# Nanobody variants against a nitrite reductase small subunit

A site built from β-strands and loops asks a binder to satisfy exposed backbone groups, cover hydrophobic side chains and accommodate nearby charges, all at once. The target here is the small subunit of nitrite reductase (NAD(P)H) from Mycobacteriales, and the binder is a nanobody. All structures, and all gains, losses and neutral effects, are computed estimates rather than measurements.

Target sequence: MSVIDAQIAKLDSERLEWTSACPLSHLIPGRGVAVLLRGGEQVALFLLEDGTLRAVGNFDPYGRASVMSRGLVGDRDGEPIVVSPLLKQAFSLVDGRALDDESVSLPVYEIRVWAGVVQVHSTIRAVESVS

Starting nanobody: ELQLVESGGGLVQAGGSLTVSCAASGFTFSTSQLGWSRQAPGKERELVAGINDAGYTIYADTVKGRFTISRDNAKNTLYLQMNSLKPEDTAMYYCARQEGGYGTTNYKIYWGQGTQVTVSG

Modelled complex:
Amino acid sequence: MSVIDAQIAKLDSERLEWTSACPLSHLIPGRGVAVLLRGGEQVALFLLEDGTLRAVGNFDPYGRASVMSRGLVGDRDGEPIVVSPLLKQAFSLVDGRALDDESVSLPVYEIRVWAGVVQVHSTIRAVESVS
Amino acid sequence: ELQLVESGGGLVQAGGSLTVSCAASGFTFSTSQLGWSRQAPGKERELVAGINDAGYTIYADTVKGRFTISRDNAKNTLYLQMNSLKPEDTAMYYCARQEGGYGTTNYKIYWGQGTQVTVSG
């Protein structure tokens, strides 16, 4: 993994942490779960039908409520999306963008399974790390 | 072909320190997600600590601040430094390699045979 400029220096001071969210067995394909991270950030987790895990911010910027975990999961041209239960805005589960308004996006979080537990990377701003 | 061999376990007094090691072979160590779990008699195996290929670590709340996981990619060896040991840390300690699991529920865990740590007092 490459070191990324000033963001790495910031991360060293704030520590990158994985927060345990729930047992894997609590996820249901096609449904979301809301979790509260240690920093107070609320995140919506989704298990897709193919076993893919996605995590986005739970706050719907259009409806101004933390409801994205209750959204309808679907796809658009093969890209997984979630539709807000309030105003029916659609967001990509890959990069968080609102499909109809590229100026709006949900934050995207790294998510993994470790030893049967679903974990979400904490609120440190994500960097484009590929390794 | 894949091997995870733990060593360094033993009997130690409460408050003492111990390092356990895991020698690994048969896979690309430097890109692997690794960890330690433990199982006490009559209890389920529980995660103790994990470290990914980028060096990010996780710890169970019960050991945070007392245990340190580390990896030496040049020697293909995983370590767990255990300080301020308590009788409740008594368990068989297992080295683990997880294949997969980032962004997916498809993963596998490979375990070593374990090394016994016994904390008296």

Residues are numbered sequentially along each chain, without an antibody numbering scheme. In the starting model, the nanobody's CDR3 loop pairs its backbone with target Gly51, Leu53, Ile111 and Val113, while binder Gln33, Leu47, Ile58 and Gln98 surround target Trp114. Each step edits the incumbent, the best nanobody so far, and is compared with it.

## Gly101Pro

Gly101Pro is predicted to diminish binding and is dropped. In CDR3, Gly101 forms a backbone hydrogen bond with target Val113. The variant cannot be placed reliably on the target. Proline lacks an amide hydrogen and restricts the backbone, either of which could disturb this pairing.

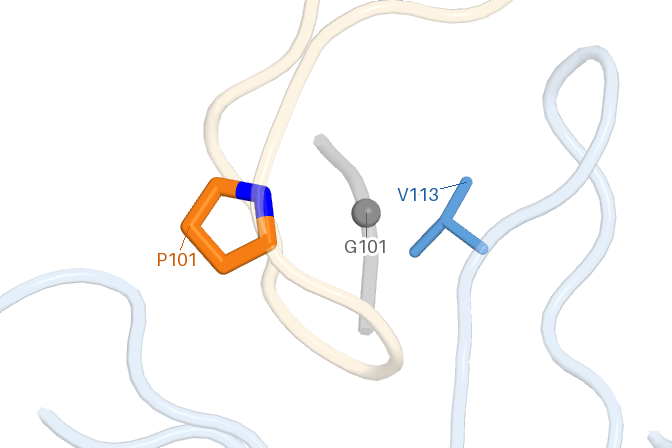
Gly101Pro overlaid on the earlier pose near target Val113, with the old residue in gray, the new in orange and the target in blue. In every panel, a dashed line is a polar contact in that particular model; a bond that most other predictions lack is treated as absent in the text.

## Asn52Phe + Gly103Tyr

Asn52Phe + Gly103Tyr is predicted to boost binding and becomes the incumbent. In CDR2, Asn52 only grazes target Arg112, whereas phenylalanine lies against Arg112 and Trp114. In CDR3, Tyr103 keeps glycine's backbone bonds to target Leu53 and Ile111 and adds packing against Arg54, Glu110 and Ile111. Binder Tyr102 leaves target Arg112 and hydrogen-bonds to Glu110 instead. Both new rings plausibly bury more surface, but their contributions cannot be separated.

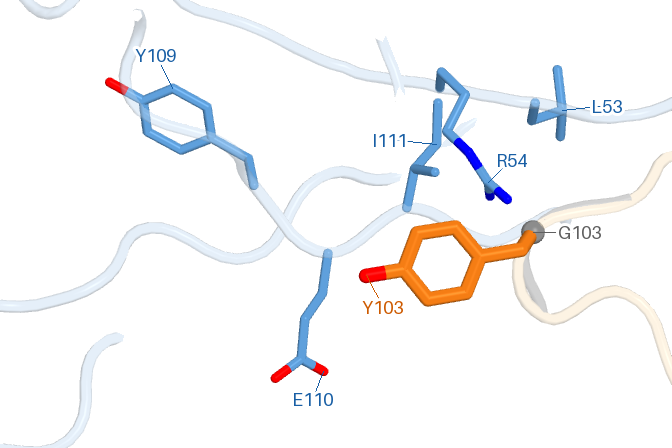
Gly103Tyr with target Leu53, Arg54, Tyr109, Glu110 and Ile111.

## Gln98Met + Thr104Tyr

Gln98Met + Thr104Tyr gives a far poorer predicted binder. In the incumbent's CDR3, Gln98 hydrogen-bonds to the backbone of target Val113 and Ala115 and rests on Trp114, while binder Thr104 merely skims the target. No dependable pose emerges for the variant. Methionine cannot reproduce the amide's bonds and tyrosine may crowd the loop, so either edit could be responsible.

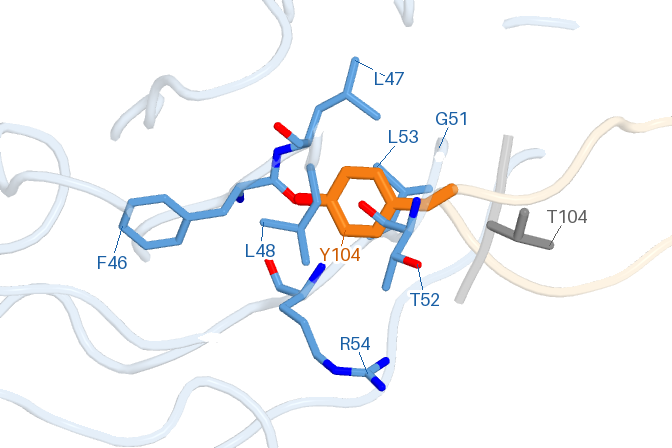
Thr104Tyr overlaid on the earlier pose near target Leu47, Gly51, Thr52 and Leu53.

## Ile58Phe

With Ile58Phe, the nanobody is predicted to bind much more tightly, and the edit is carried forward. This CDR2 isoleucine scarcely reaches target Ser20 and Gln119, whereas phenylalanine sits against Gln119. Elsewhere, binder Gln33 gains a hydrogen bond to target Arg112, and binder Leu47 and Phe52 meet target Val117 and Trp18, respectively. The larger ring appears to fill a gap and help the surrounding surface settle.

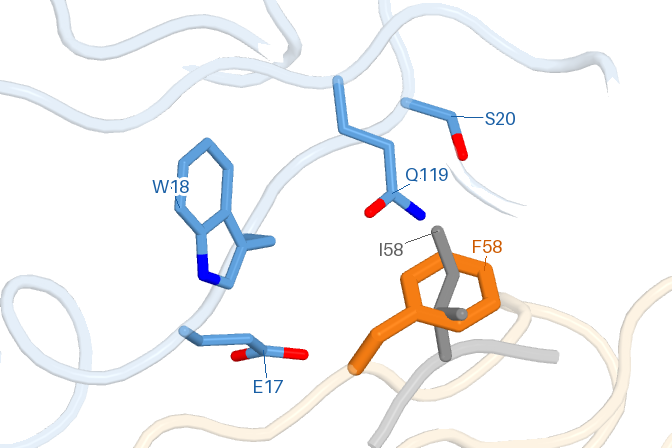
Ile58Phe with target Glu17, Trp18, Ser20 and Gln119.

## Phe52Tyr

Phe52Tyr is predicted to be harmless but brings no advantage, so Phe52 stays. Either ring contacts target Trp18, Arg112 and Trp114, and tyrosine adds a hydrogen bond to target Gln119. That bond may only repay the cost of removing water from the hydroxyl.

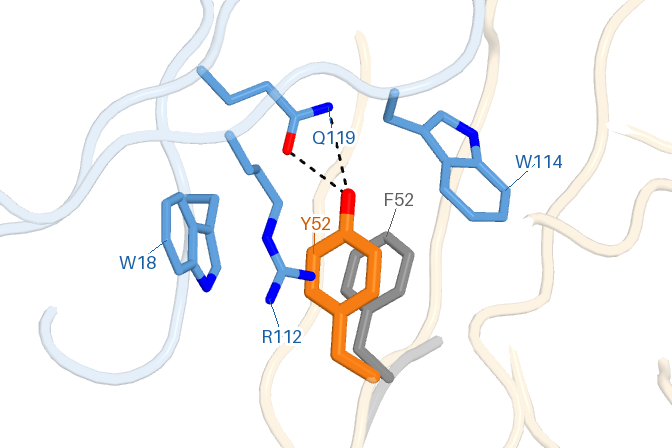
Phe52Tyr with target Trp18, Arg112, Trp114 and Gln119.

## Tyr56Thr + Tyr103Asp

Tyr56Thr + Tyr103Asp is predicted to be very harmful and is rejected. In CDR2, Tyr56 covers target Leu16, Trp18 and His121, while binder Tyr103 lies over target Arg54, Glu110 and Ile111. The variant's placement is uncertain. Removing both rings probably sacrifices packing, and aspartate may also repel target Glu110.

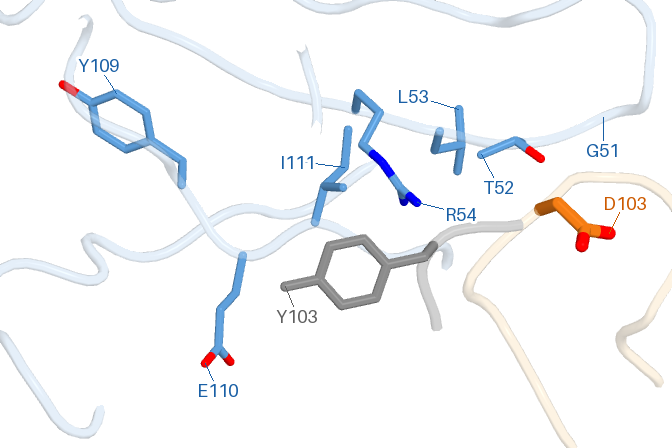
Tyr103Asp overlaid on the earlier pose near target Leu53, Arg54, Glu110 and Ile111.

## Ala54Trp

Ala54Trp is predicted to diminish binding sharply, so alanine remains. Neither residue holds a steady target contact from this CDR2 position. Although binder Phe58 gains contact with target Arg112, binder Leu47 and Phe52 lose target Val117 and Trp114, respectively, and binder Thr57 loses its backbone bond to target Trp18. The bulky indole may act indirectly by shifting CDR2.

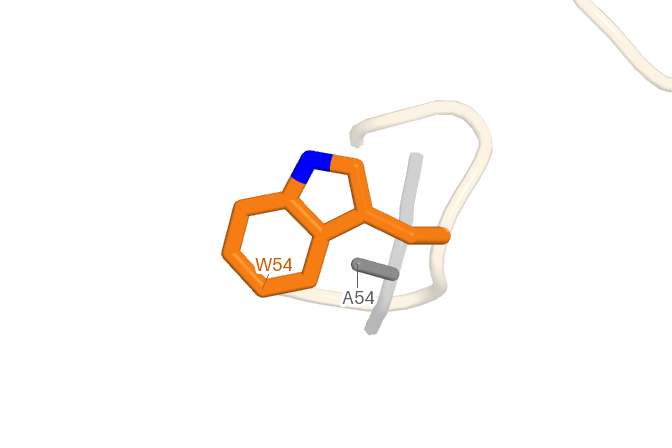
Ala54Trp with the old binder overlaid on the new pose and no target residue close enough to draw.

## Phe58Leu + Gly101Thr

The Phe58Leu + Gly101Thr variant is predicted to bind far more weakly and is discarded. It replaces both the ring against target Gln119 and the glycine paired with target Val113, and yields no trustworthy pose. A branched side chain may distort CDR3, but the loss of the ring could also contribute.

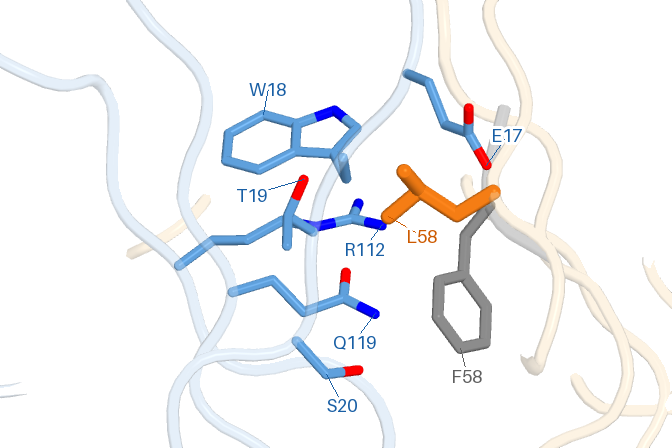
Phe58Leu overlaid on the earlier pose near target Trp18, Ser20, Arg112 and Gln119.

## Tyr56Leu + Thr105Ser

Tyr56Leu + Thr105Ser leaves predicted binding about the same, and the incumbent stands. Binder Leu56 still covers target Leu16 and Trp18, exchanging His121 for Ile124. In CDR3, Ser105 retains the hydrogen bonds to target Gly51 and contact with Leu24, but loses Leu53. Binder Ala96 and Tyr107 gain contacts with target Trp114 and Gly116, respectively. Preserving a hydrophobic group at 56 and a small hydroxyl at 105 seems sufficient, though opposing effects could cancel.

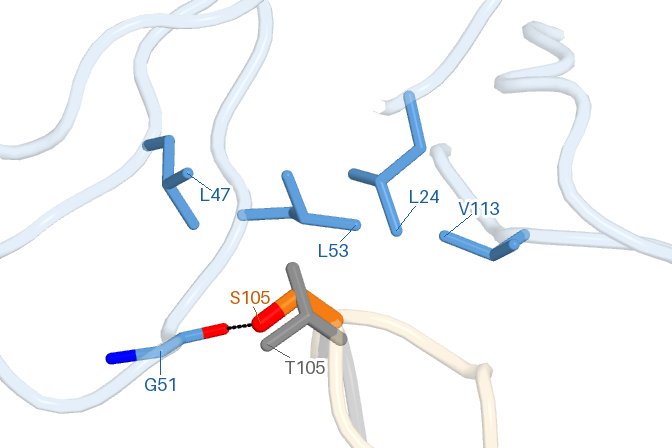
Thr105Ser with target Leu24, Leu47, Gly51, Leu53 and Val113.

## Tyr59Arg

Tyr59Arg makes a better predicted binder, which becomes the incumbent. The CDR2 tyrosine only brushes target Glu17, whereas arginine forms a salt bridge and a backbone hydrogen bond with it. Binder Lys64 gives up its own bridge to that glutamate and no longer lies close to the like charge of target Arg38. Arginine may therefore satisfy the acidic residue with less accompanying repulsion.

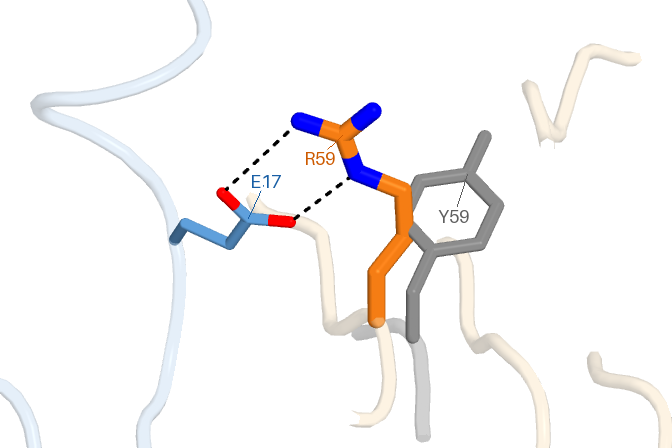
Tyr59Arg with target Glu17.

## Tyr103Arg

Tyr103Arg is predicted to be neutral and is not adopted. The backbone bonds to target Leu53 and Ile111 persist. Tyrosine's packing and its hydrogen bond to target Glu110 give way to a salt bridge with that residue, but the new charge also approaches target Arg54. The attraction plausibly offsets the repulsion and lost packing.

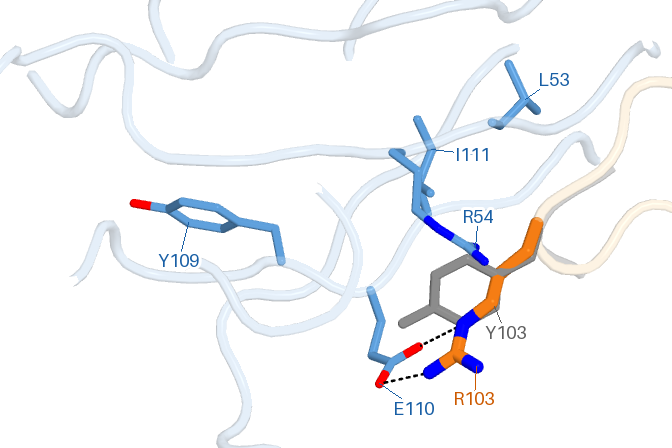
Tyr103Arg with target Leu53, Arg54, Tyr109, Glu110 and Ile111.

## Phe58Leu + Thr105Asn

Together, Phe58Leu + Thr105Asn are predicted to diminish binding greatly, and neither is kept. Binder Leu58 retains the ring's current partners, target Trp18 and Gln119, and adds Thr19 and Trp114. Binder Asn105 keeps the backbone bond to target Gly51 but loses Leu53. Packing of binder Leu47 on target Val117 and binder Asp61 on target Arg38 disappears, as does the hydrogen bond from binder Tyr103 to target Glu110. Binder Lys64 again nears target Arg38. These scattered changes suggest a poorer overall fit, which cannot be assigned to one edit.

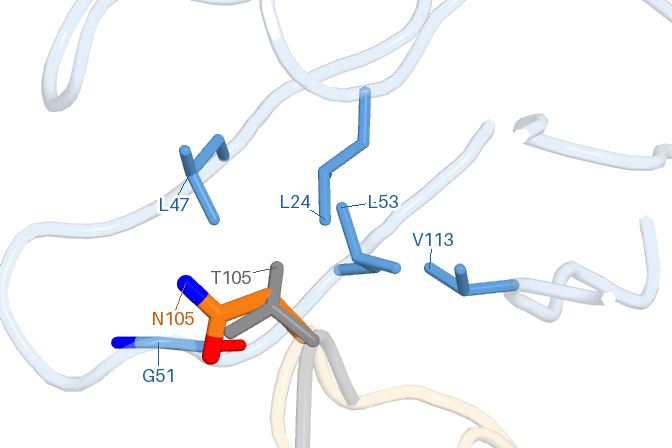
Thr105Asn with target Leu24, Leu47, Gly51, Leu53 and Val113.

## Gly100Thr

Gly100Thr is predicted to be strongly harmful, so glycine stays. This CDR3 glycine has only marginal contact with target Val113, and threonine makes no lasting contact. Near target Arg38, binder Asp61 loses its packing and binder Lys64 moves closer, while binder Thr105 gains packing on target Gly51. These shifts hardly explain so large a loss; the loop may need glycine's flexibility.

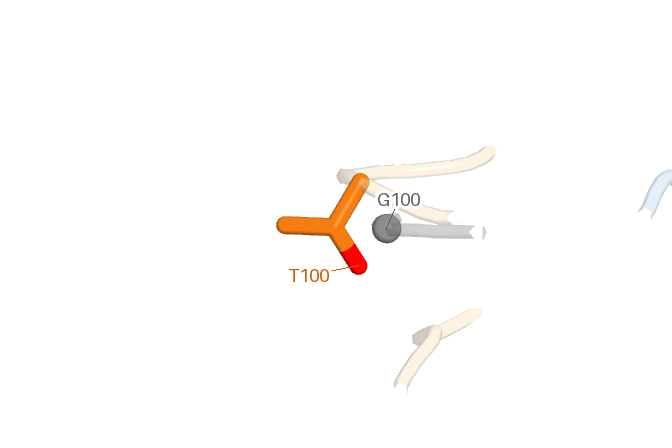
Gly100Thr, with no target residue near enough to be shown.

## Gly101Tyr

Gly101Tyr produces a much poorer predicted binder and is set aside. Without a reliable pose, the fate of the backbone bond to target Val113 is unknown. Tyrosine, unlike proline, retains an amide hydrogen, so limited space or backbone geometry is the likelier common explanation.

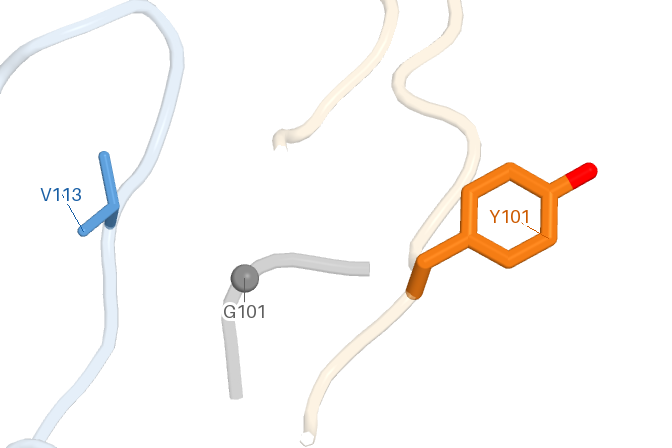
Gly101Tyr overlaid on the earlier pose near target Val113.

## Gly35Asn + Thr105Tyr

With Gly35Asn + Thr105Tyr, the nanobody is predicted to bind far more weakly, and the incumbent is retained. Gly35 in CDR1 lies at the fringe of target Trp114, and binder Thr105 nestles among target Leu24, Leu47 and Leu53 while pairing with Gly51. The variant has no well-defined pose. Either enlargement could overfill the available space.

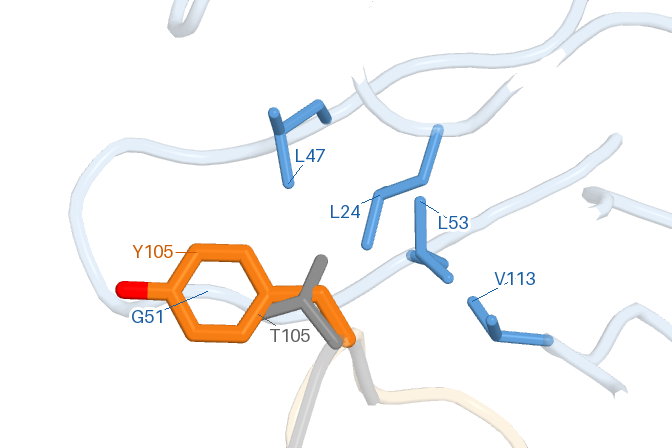
Thr105Tyr with target Leu24, Leu47, Gly51, Leu53 and Val113.

## Phe52Leu + Arg59Asn

Phe52Leu + Arg59Asn is predicted to be highly harmful and is rejected. Binder Leu52 keeps target Trp18 and Arg112 but misses Trp114, and binder Asn59 loses the salt bridge and hydrogen bond to target Glu17. Binder Tyr56, Thr57 and Asp61 also lose interactions with target His121, Leu16 and Arg38, respectively, and binder Lys64 approaches that arginine. Reduced packing and the missing charge may both loosen CDR2.

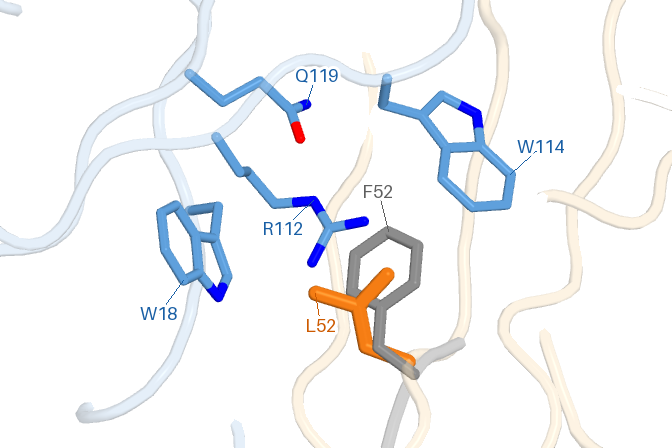
Phe52Leu with target Trp18, Arg112, Trp114 and Gln119.

## Gly101Lys

Gly101Lys is predicted to diminish binding severely and is not kept. Replacing the glycine paired with target Val113 again leaves the complex without a credible pose. That even flexible lysine fares poorly suggests that this position has little tolerance for a side chain.

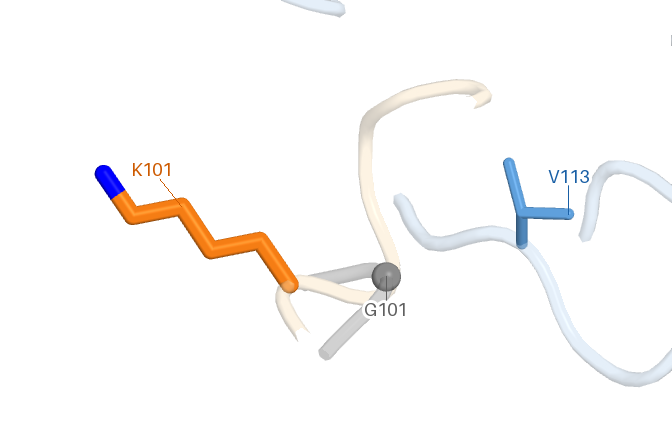
Gly101Lys overlaid on the earlier pose near target Val113.

## Asn52Phe + Ile58Phe + Tyr59Arg + Gly103Tyr

The best design of the series carries these four edits. It is a far better predicted binder than the start, and its interface is modelled with confidence.

Final nanobody: ELQLVESGGGLVQAGGSLTVSCAASGFTFSTSQLGWSRQAPGKERELVAGIFDAGYTFRADTVKGRFTISRDNAKNTLYLQMNSLKPEDTAMYYCARQEGGYYTTNYKIYWGQGTQVTVSG

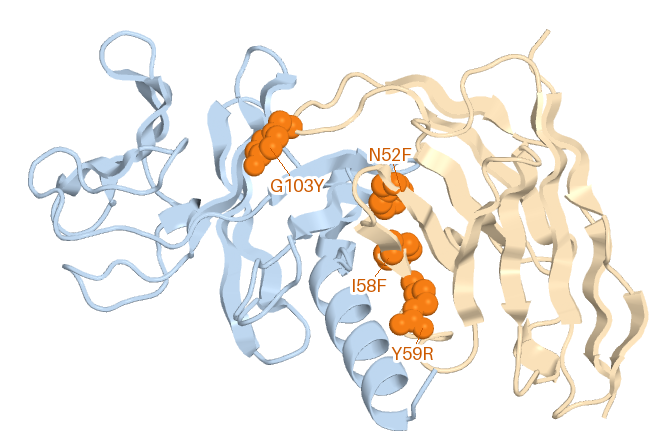
The final complex, with the target in pale blue, the binder in pale orange and side chains that differ from the start as orange spheres.

## What this target wants from a binder

The predictions favor a CDR3 that pairs with the target backbone through binder positions 101, 103 and 105, supported by the amide of Gln98. Glycine is preferred at 100 and 101. Position 103 accepts tyrosine or arginine beside target Glu110. A small threonine or serine at binder position 105 suits the target's leucine cluster, although larger residues there are tested only alongside other edits.

In CDR2, the predictions favor phenylalanine at 58, phenylalanine or tyrosine at 52 and a hydrophobic side chain at 56, which together cover target Leu16, Trp18, Trp114 and Gln119. Arginine at binder position 59 complements target Glu17, while framework Leu47 and Asp61 meet target Trp114 and Arg38, respectively.

The models argue against replacing the binder's glycines at 100 and 101, placing tryptophan at 54, or trading both rings at 56 and 103 for short polar side chains. An added hydrogen bond or salt bridge is not by itself expected to tighten binding, especially where it costs packing or brings like charges together.